Engineer: The target is toxin HicA from Coriobacteriia: MPDIYELIQRMRRQPNHVRFKDADRVARFFFGPPRIHGSHHVFRTPWPGDPRVNIQDRSGFVAPYQIKQLLAAVERRTSDGS

The starting antibody Fv, numbered sequentially along each chain, is: VH: QVQLQESGPGLVKPSETLSLTCTVSGFSVTDSHLHWVRQAPGKGLEWLGVIRKDGSKYYNTPFTSRLTISVDTSKNQFSLKLSSVTAADTAVYYCAREGLFLEAHWGQGTLVTVSS VL: EIVLTQSPDFQSVTPKEKVTITCRASQSVEFLIHWYQQKPDQSPKLLIKHAKFLDSGIPSRFSGSGSGTDFTLTINSLEAEDAATYYCQQTRPRPRTFGQGTKLEIK

This is the structural model for those sequences.
Amino acid sequence: MPDIYELIQRMRRQPNHVRFKDADRVARFFFGPPRIHGSHHVFRTPWPGDPRVNIQDRSGFVAPYQIKQLLAAVERRTSDGS
Amino acid sequence: QVQLQESGPGLVKPSETLSLTCTVSGFSVTDSHLHWVRQAPGKGLEWLGVIRKDGSKYYNTPFTSRLTISVDTSKNQFSLKLSSVTAADTAVYYCAREGLFLEAHWGQGTLVTVSS
Amino acid sequence: EIVLTQSPDFQSVTPKEKVTITCRASQSVEFLIHWYQQKPDQSPKLLIKHAKFLDSGIPSRFSGSGSGTDFTLTINSLEAEDAATYYCQQTRPRPRTFGQGTKLEIK
């Protein structure tokens, strides 16, 4: 099973081919457990507004715009920008 | 491959300005956060500051009045100036790149001695 | 500023033994702790990022654990080449700070 860092690199290379389980693993690591609303997992961020972290299971995959939002949120969460 | 190399005078007189350049290859200075870190002989590591890829700068508190970090995009270099040096500024100085998701690359370091 | 306190400061070790180094933060740094190895006359080398993830090319005998304020670097079967000084680093909040270092030497 690839680690979180390898999953992030795969998402950066191919944001249009990301499995929901992999995106969920990454999001849980950085933002904790989600609230679950149907096929959506909604994660809290420590900031107001965007980027938001919301992923939807669409037949095992996540839409590219949600992956791009997730990656932006992970970068904000881990950068030295505070 | 990604490489960083520090250069500058190895000896600086007290009260003068320490000036170092980091020459990089394998990435553009505009695509990364660029850090300076130092290590006094026999001591631990001390973070000096960063210039972020968006151009914003943050310096460690003791250095806010003396430190300048800058970028020269045409030469693919970034630099450190530390004014009003004393013997306490004698150290090995490292430049370092922070890529996305904490990718880390360091220069080999250069010793700067502050002495009369 | 966050103070990182490592333990021990120094340890003389025998190859093949398990070695544990700890890092305690004065305030929670969540998971934003990273471990560096520095050999004599060399620059620091990133080993572990975000508390537990090995950097690319780092041998699997290295592992990291912890969250919040208490973190551990483990070398499961020490090799002679692992003689070095090890530093933890926190990367948020600014200023970034390092632990004082743990020096490992071979017996």

Analyst: All structures and outcomes here are computed predictions, untested by experiment.

Engineer: What does L:L32F + L:H50N do in the light chain? L:Leu32 grazes the target's Arg77 and Thr78, and L:His50 rests against Thr78.

Analyst: Predicted affinity increases, and this design becomes the parent. L:Phe32 packs against Arg77, which L:Phe31 releases, while L:Asn50 makes only glancing contacts. The new ring may suit arginine's flat charged group, though either change could be responsible.

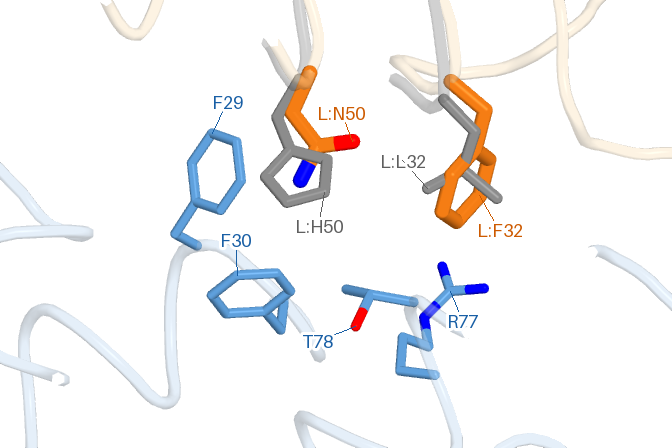
L:L32F + L:H50N is shown with old side chains gray, new ones orange, and target Phe29, Phe30, Arg77 and Thr78 blue. Throughout, dashed lines are the polar contacts of just the one model drawn; the text goes by what most predictions agree on, which may be fewer bonds.

Engineer: And L:F32Q + L:K49R? L:Phe32 lies against target Arg77, and framework L:Lys49 hydrogen-bonds to target Tyr5.

Analyst: Predicted affinity decreases. L:Gln32 only brushes Arg77, and L:Arg49 touches Tyr5 without the hydrogen bond. Both losses plausibly contribute.

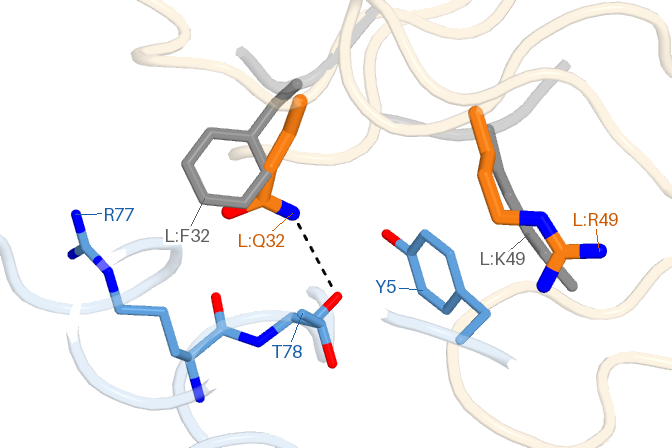
L:F32Q + L:K49R appears with target Tyr5, Arg77 and Thr78.

Engineer: What about H:E98N + L:R96Y? The heavy chain's H:Glu98 sits near the target's like-charged Asp80, which L:Arg96 contacts.

Analyst: The pair decreases predicted affinity. H:Asn98 has no stable contact, and L:Tyr96 skims target residues 79 to 81. Losing a positive charge near Asp80 may outweigh any relief from repulsion.

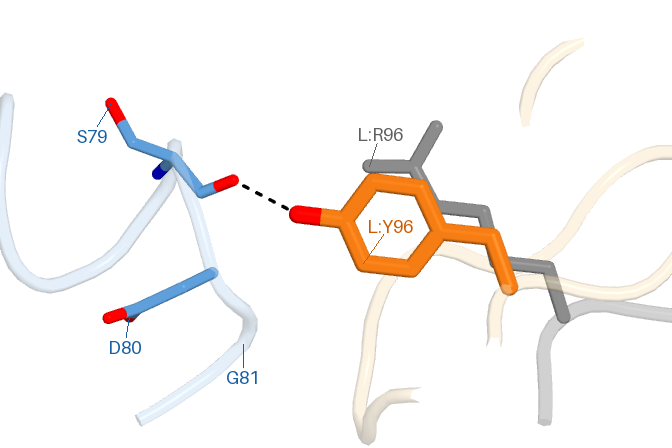
L:R96Y appears with target Ser79, Asp80 and Gly81.

Engineer: How does H:L102Q + L:R94T fare? H:Leu102 grazes target Thr78, while L:Arg94 salt-bridges Asp80 and bonds to the nearby target backbone.

Analyst: Predicted affinity is essentially unchanged, so the parent stays. H:Gln102 brushes target Gln9, and L:Thr94 keeps a bond to Gly81. L:Arg96 gains a salt bridge with Asp80, perhaps compensating.

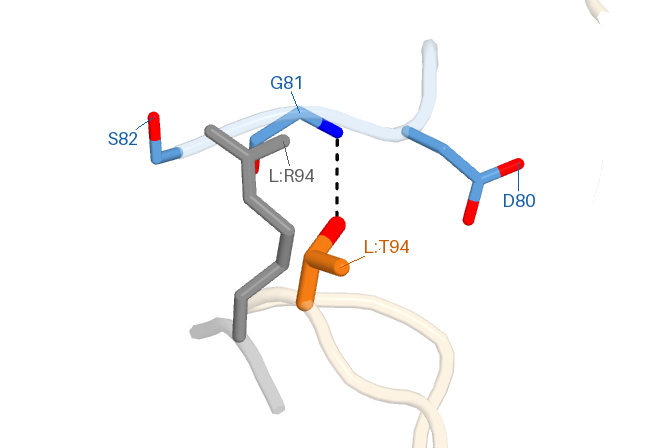
L:R94T is drawn beside target Asp80, Gly81 and Ser82.

Engineer: And H:R52K + H:D54S? H:Arg52 pairs with target Asp80, while H:Asp54 has no lasting contact.

Analyst: Predicted affinity increases greatly, giving a new parent. H:Lys52 trades the salt bridge for hydrogen bonds to target Ser79 and the Ser82 backbone, and L:Thr91 and L:Arg92 gain bonds to the same tail. Lysine may fit better there, and removing H:Asp54 may ease repulsion from target acids.

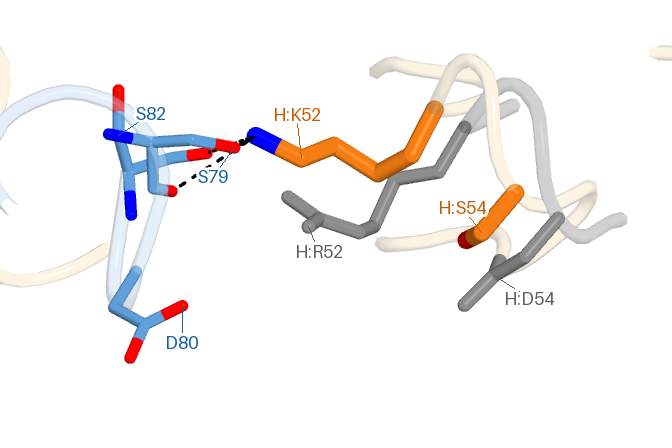
H:R52K + H:D54S appears with target Ser79, Asp80 and Ser82.

Engineer: What follows from L:R92M + L:R94Q? Between them, these arginines hydrogen-bond to the target backbone at Arg77, Asp80, Gly81 and Ser82.

Analyst: A large decrease in predicted affinity. No reliable binding pose emerges, so new contacts are unknown. Removing both arginines may leave too few donors and positive charges to hold the tail.

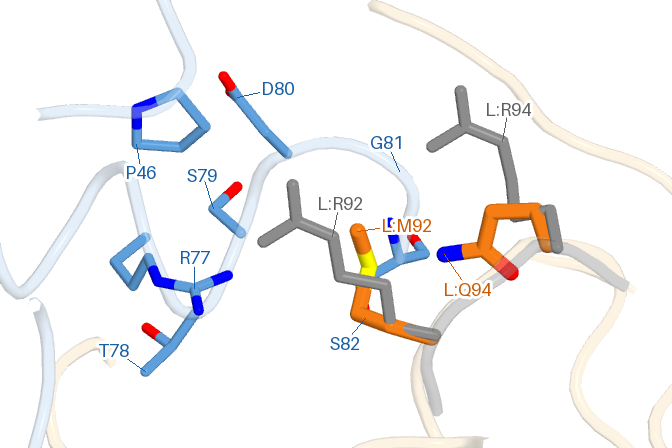
L:R92M + L:R94Q is overlaid on the parent's pose, near target Arg77 through Ser82.

Engineer: What about H:K52Q + H:F101I? H:Lys52 bonds to target Ser79 and Ser82, and H:Phe101 nestles among the target's helical Ile8, Arg12, Leu71, Val74 and Glu75.

Analyst: Predicted affinity decreases sharply. H:Gln52 bonds to the Asp80 backbone instead. H:Ile101 reaches target Tyr5 and Phe30 but loses Arg12, Leu71 and Glu75. A branched side chain may fill this site poorly, although both changes could matter.

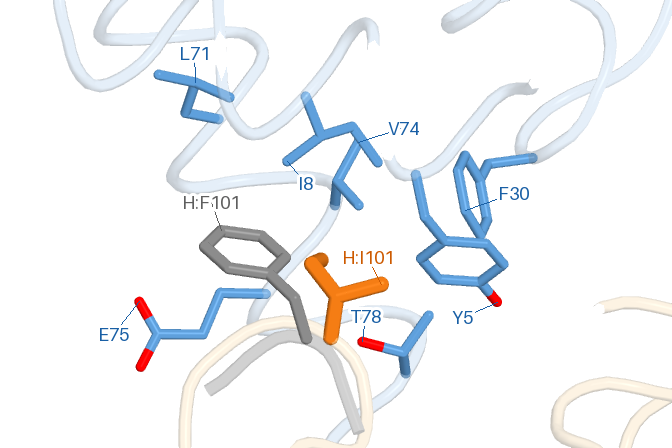
H:F101I is drawn among target Tyr5, Ile8, Phe30, Leu71, Val74 and Glu75.

Engineer: And H:H33S + H:K53Y? H:His33 hydrogen-bonds to target Ser79, and H:Lys53 salt-bridges Glu75.

Analyst: This greatly decreases predicted affinity. The antibody cannot be placed with confidence, possibly because two polar anchors disappear together.

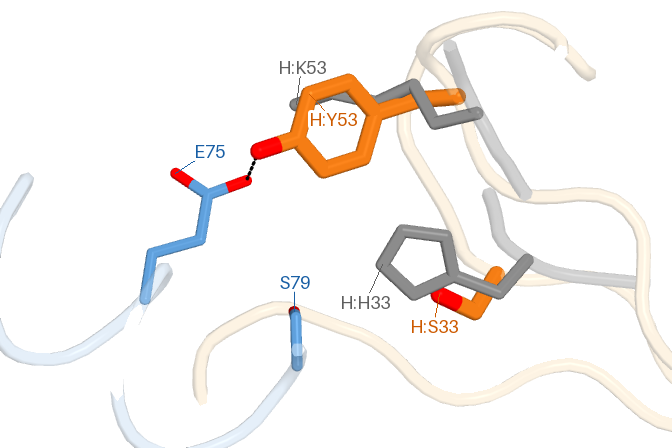
H:H33S + H:K53Y appears with target Glu75 and Ser79.

Engineer: How about H:L100R + L:F31N? H:Leu100 leans on target Glu75, and L:Phe31 on target Phe29 and Phe30.

Analyst: Predicted affinity increases, and both changes enter the parent. H:Arg100 salt-bridges Glu75 despite the target's nearby Arg12, and L:Asn31 bonds to the Phe29 backbone. H:Lys52 also pairs with Asp80, and H:Glu98 bonds to Ser79. Giving these polar groups partners probably helps.

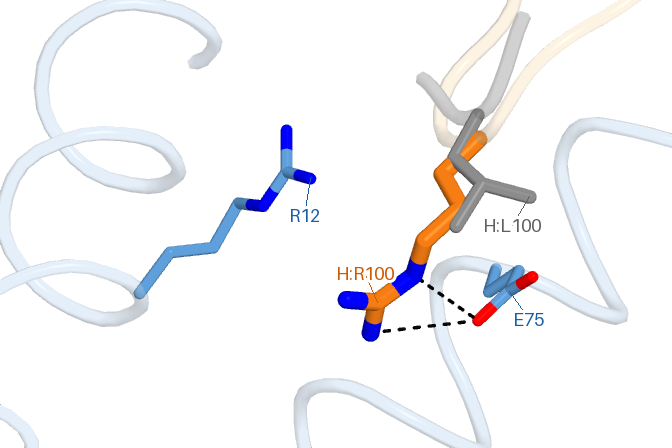
H:L100R is drawn beside target Arg12 and Glu75.

Engineer: What does L:K49R + L:R96K do? L:Lys49 contacts target Tyr5, and L:Arg96 bonds to the Ser79 backbone.

Analyst: Although the charges are preserved, predicted affinity decreases. L:Arg49 still contacts Tyr5, but L:Lys96 merely skims Gly81 and Ser82, while H:Lys52 and H:Glu98 lose their bonds to the tail. This network seems to depend on side-chain shape too.

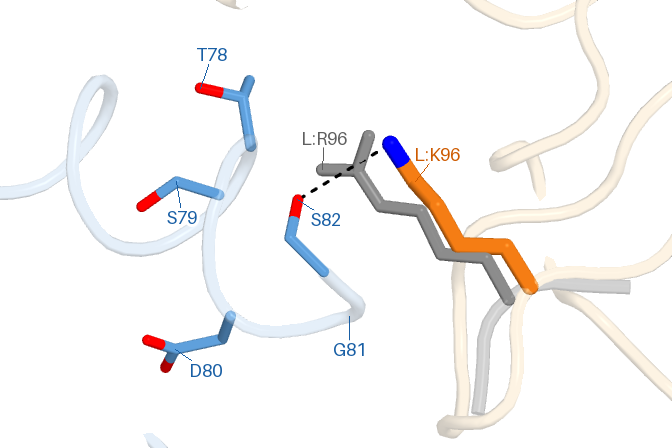
L:R96K appears with target Thr78 through Ser82.

Engineer: And H:K52T + H:R100N? H:Lys52 holds target Ser79 and Asp80, and H:Arg100 pairs with Glu75.

Analyst: Predicted affinity decreases steeply. H:Thr52 hardly reaches the tail, and H:Asn100 touches Glu75 without a salt bridge. Short, neutral side chains probably serve these acids poorly.

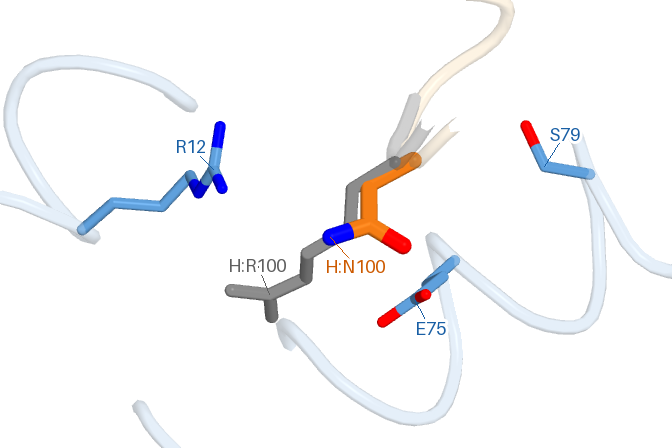
H:R100N is shown with target Arg12, Glu75 and Ser79.

Engineer: What about H:R100Q + L:N31V? H:Arg100 bridges to target Glu75, and L:Asn31 bonds to the Phe29 backbone.

Analyst: There is a decrease in predicted affinity. H:Gln100 hydrogen-bonds to both Arg12 and Glu75, while L:Val31 retains only packing. The neutral bonds may not repay the lost salt bridge and backbone bond.

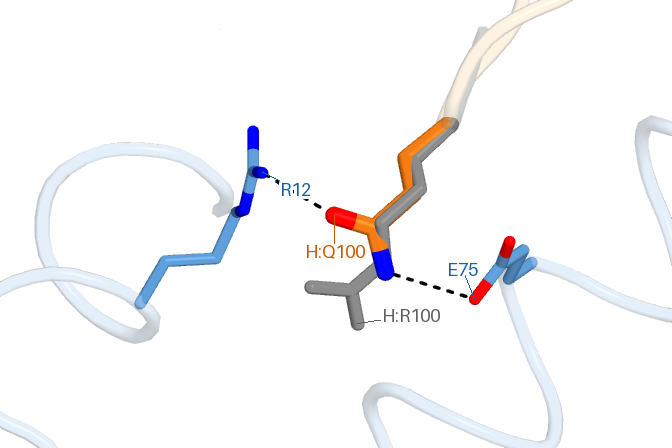
H:R100Q appears with target Arg12 and Glu75.

Engineer: How does L:F53L + L:R96A fare? L:Phe53 covers target Asp3, Ile4, Tyr5 and Phe29, and L:Arg96 bonds to Ser79.

Analyst: Predicted affinity decreases greatly. L:Leu53 covers only Ile4 and Phe29, L:Ala96 has no persistent contact, and heavy-chain bonds to Ser79 vanish. Reduced coverage and a looser tail are both plausible causes.

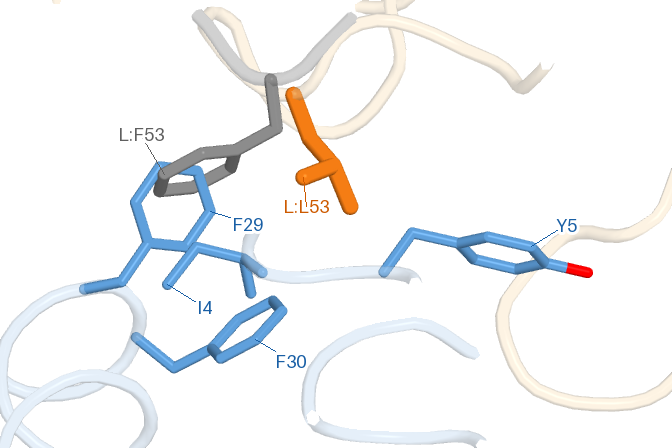
L:F53L is shown with the parent overlaid on the new pose, beside target Ile4, Tyr5, Phe29 and Phe30.

Engineer: And H:F101M + L:T91R? H:Phe101 sits against the target helices, while L:Thr91 lightly touches target Thr78 through Gly81.

Analyst: The decrease in predicted affinity is large, with no dependable pose to explain it. Losing the ring or crowding the tail with arginine could be responsible.

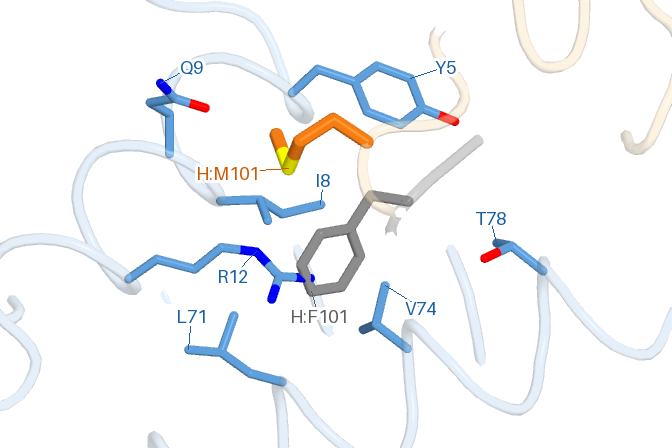
H:F101M is drawn among target Tyr5, Ile8, Arg12, Leu71 and Val74.

Engineer: What does H:E98N + H:R100L do? H:Glu98 hydrogen-bonds to target Ser79, and H:Arg100 pairs with Glu75.

Analyst: It sharply decreases predicted affinity. H:Asn98 only grazes Ser79, H:Lys52 also loses its bond there, and H:Leu100 meets Glu75 without a complementary charge. The lost polar contacts likely add up.

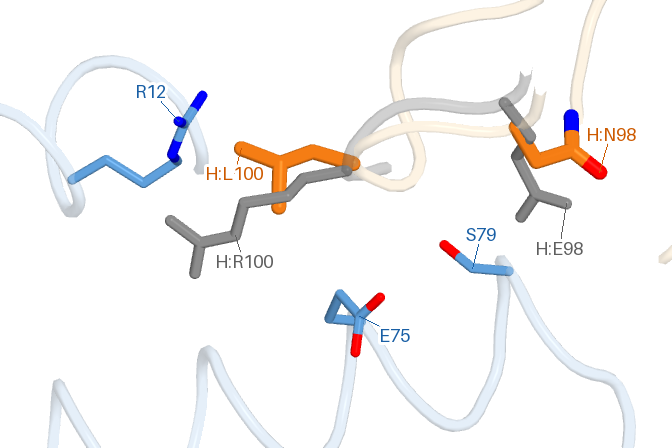
H:E98N + H:R100L appears with target Arg12, Glu75 and Ser79.

Engineer: And H:R100L + H:F101Y? H:Arg100 salt-bridges target Glu75, and H:Phe101 contacts the helical patch that includes Tyr5 and Leu71.

Analyst: Predicted affinity decreases greatly. H:Tyr101 bonds to the Leu71 backbone but loses packing against Tyr5 and Leu71. H:Leu100 keeps only packing on Glu75, and the bridge from H:Lys52 to Asp80 disappears. The hydroxyl may fit poorly, but its effect cannot be separated from the lost charge.

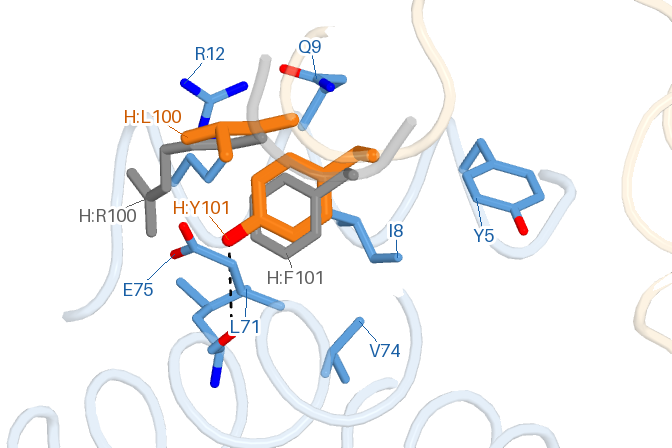
H:R100L + H:F101Y is shown with target Tyr5, Ile8, Arg12, Leu71, Val74 and Glu75.

Engineer: Which design is best overall?

Analyst: The one carrying H:R52K + H:D54S + H:L100R + L:F31N + L:L32F + L:H50N. Its predicted affinity is far above the start's, and its interface is confidently modelled: VH: QVQLQESGPGLVKPSETLSLTCTVSGFSVTDSHLHWVRQAPGKGLEWLGVIKKSGSKYYNTPFTSRLTISVDTSKNQFSLKLSSVTAADTAVYYCAREGRFLEAHWGQGTLVTVSS VL: EIVLTQSPDFQSVTPKEKVTITCRASQSVENFIHWYQQKPDQSPKLLIKNAKFLDSGIPSRFSGSGSGTDFTLTINSLEAEDAATYYCQQTRPRPRTFGQGTKLEIK

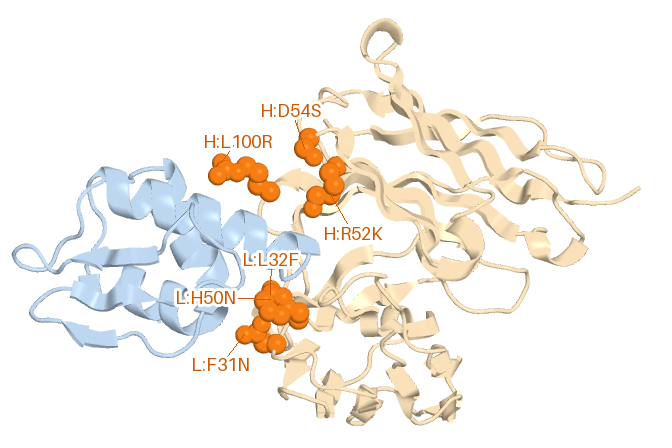
The whole complex shows the target pale blue, the binder pale orange, and side chains that differ from the start as orange spheres.

Engineer: What does this target want from a binder?

Analyst: Every change comes paired, so individual preferences are inferences. The predictions favor phenylalanine at H:101 against the target helices, at L:53 over Ile4, Tyr5 and Phe29, and at L:32 against Phe30 and Arg77. Nearby, L:Asn31 and L:Asn50 supply hydrogen bonds to the Phe29 backbone and Tyr5.

They also favor long, positive side chains near the target's acids: H:Lys53 and H:Arg100 for Glu75, and H:Lys52 for Asp80. H:Glu98 and L:Arg96 help hold Ser79. L:Arg92 and L:Arg94 flank the tail, with threonine apparently tolerated at L:94.

The predictions argue against removing both of those flanking arginines, replacing the key rings, or neutralizing H:52 and H:100. Even lysine for arginine at L:96 deserves caution, since keeping a charge need not keep its hydrogen bonds.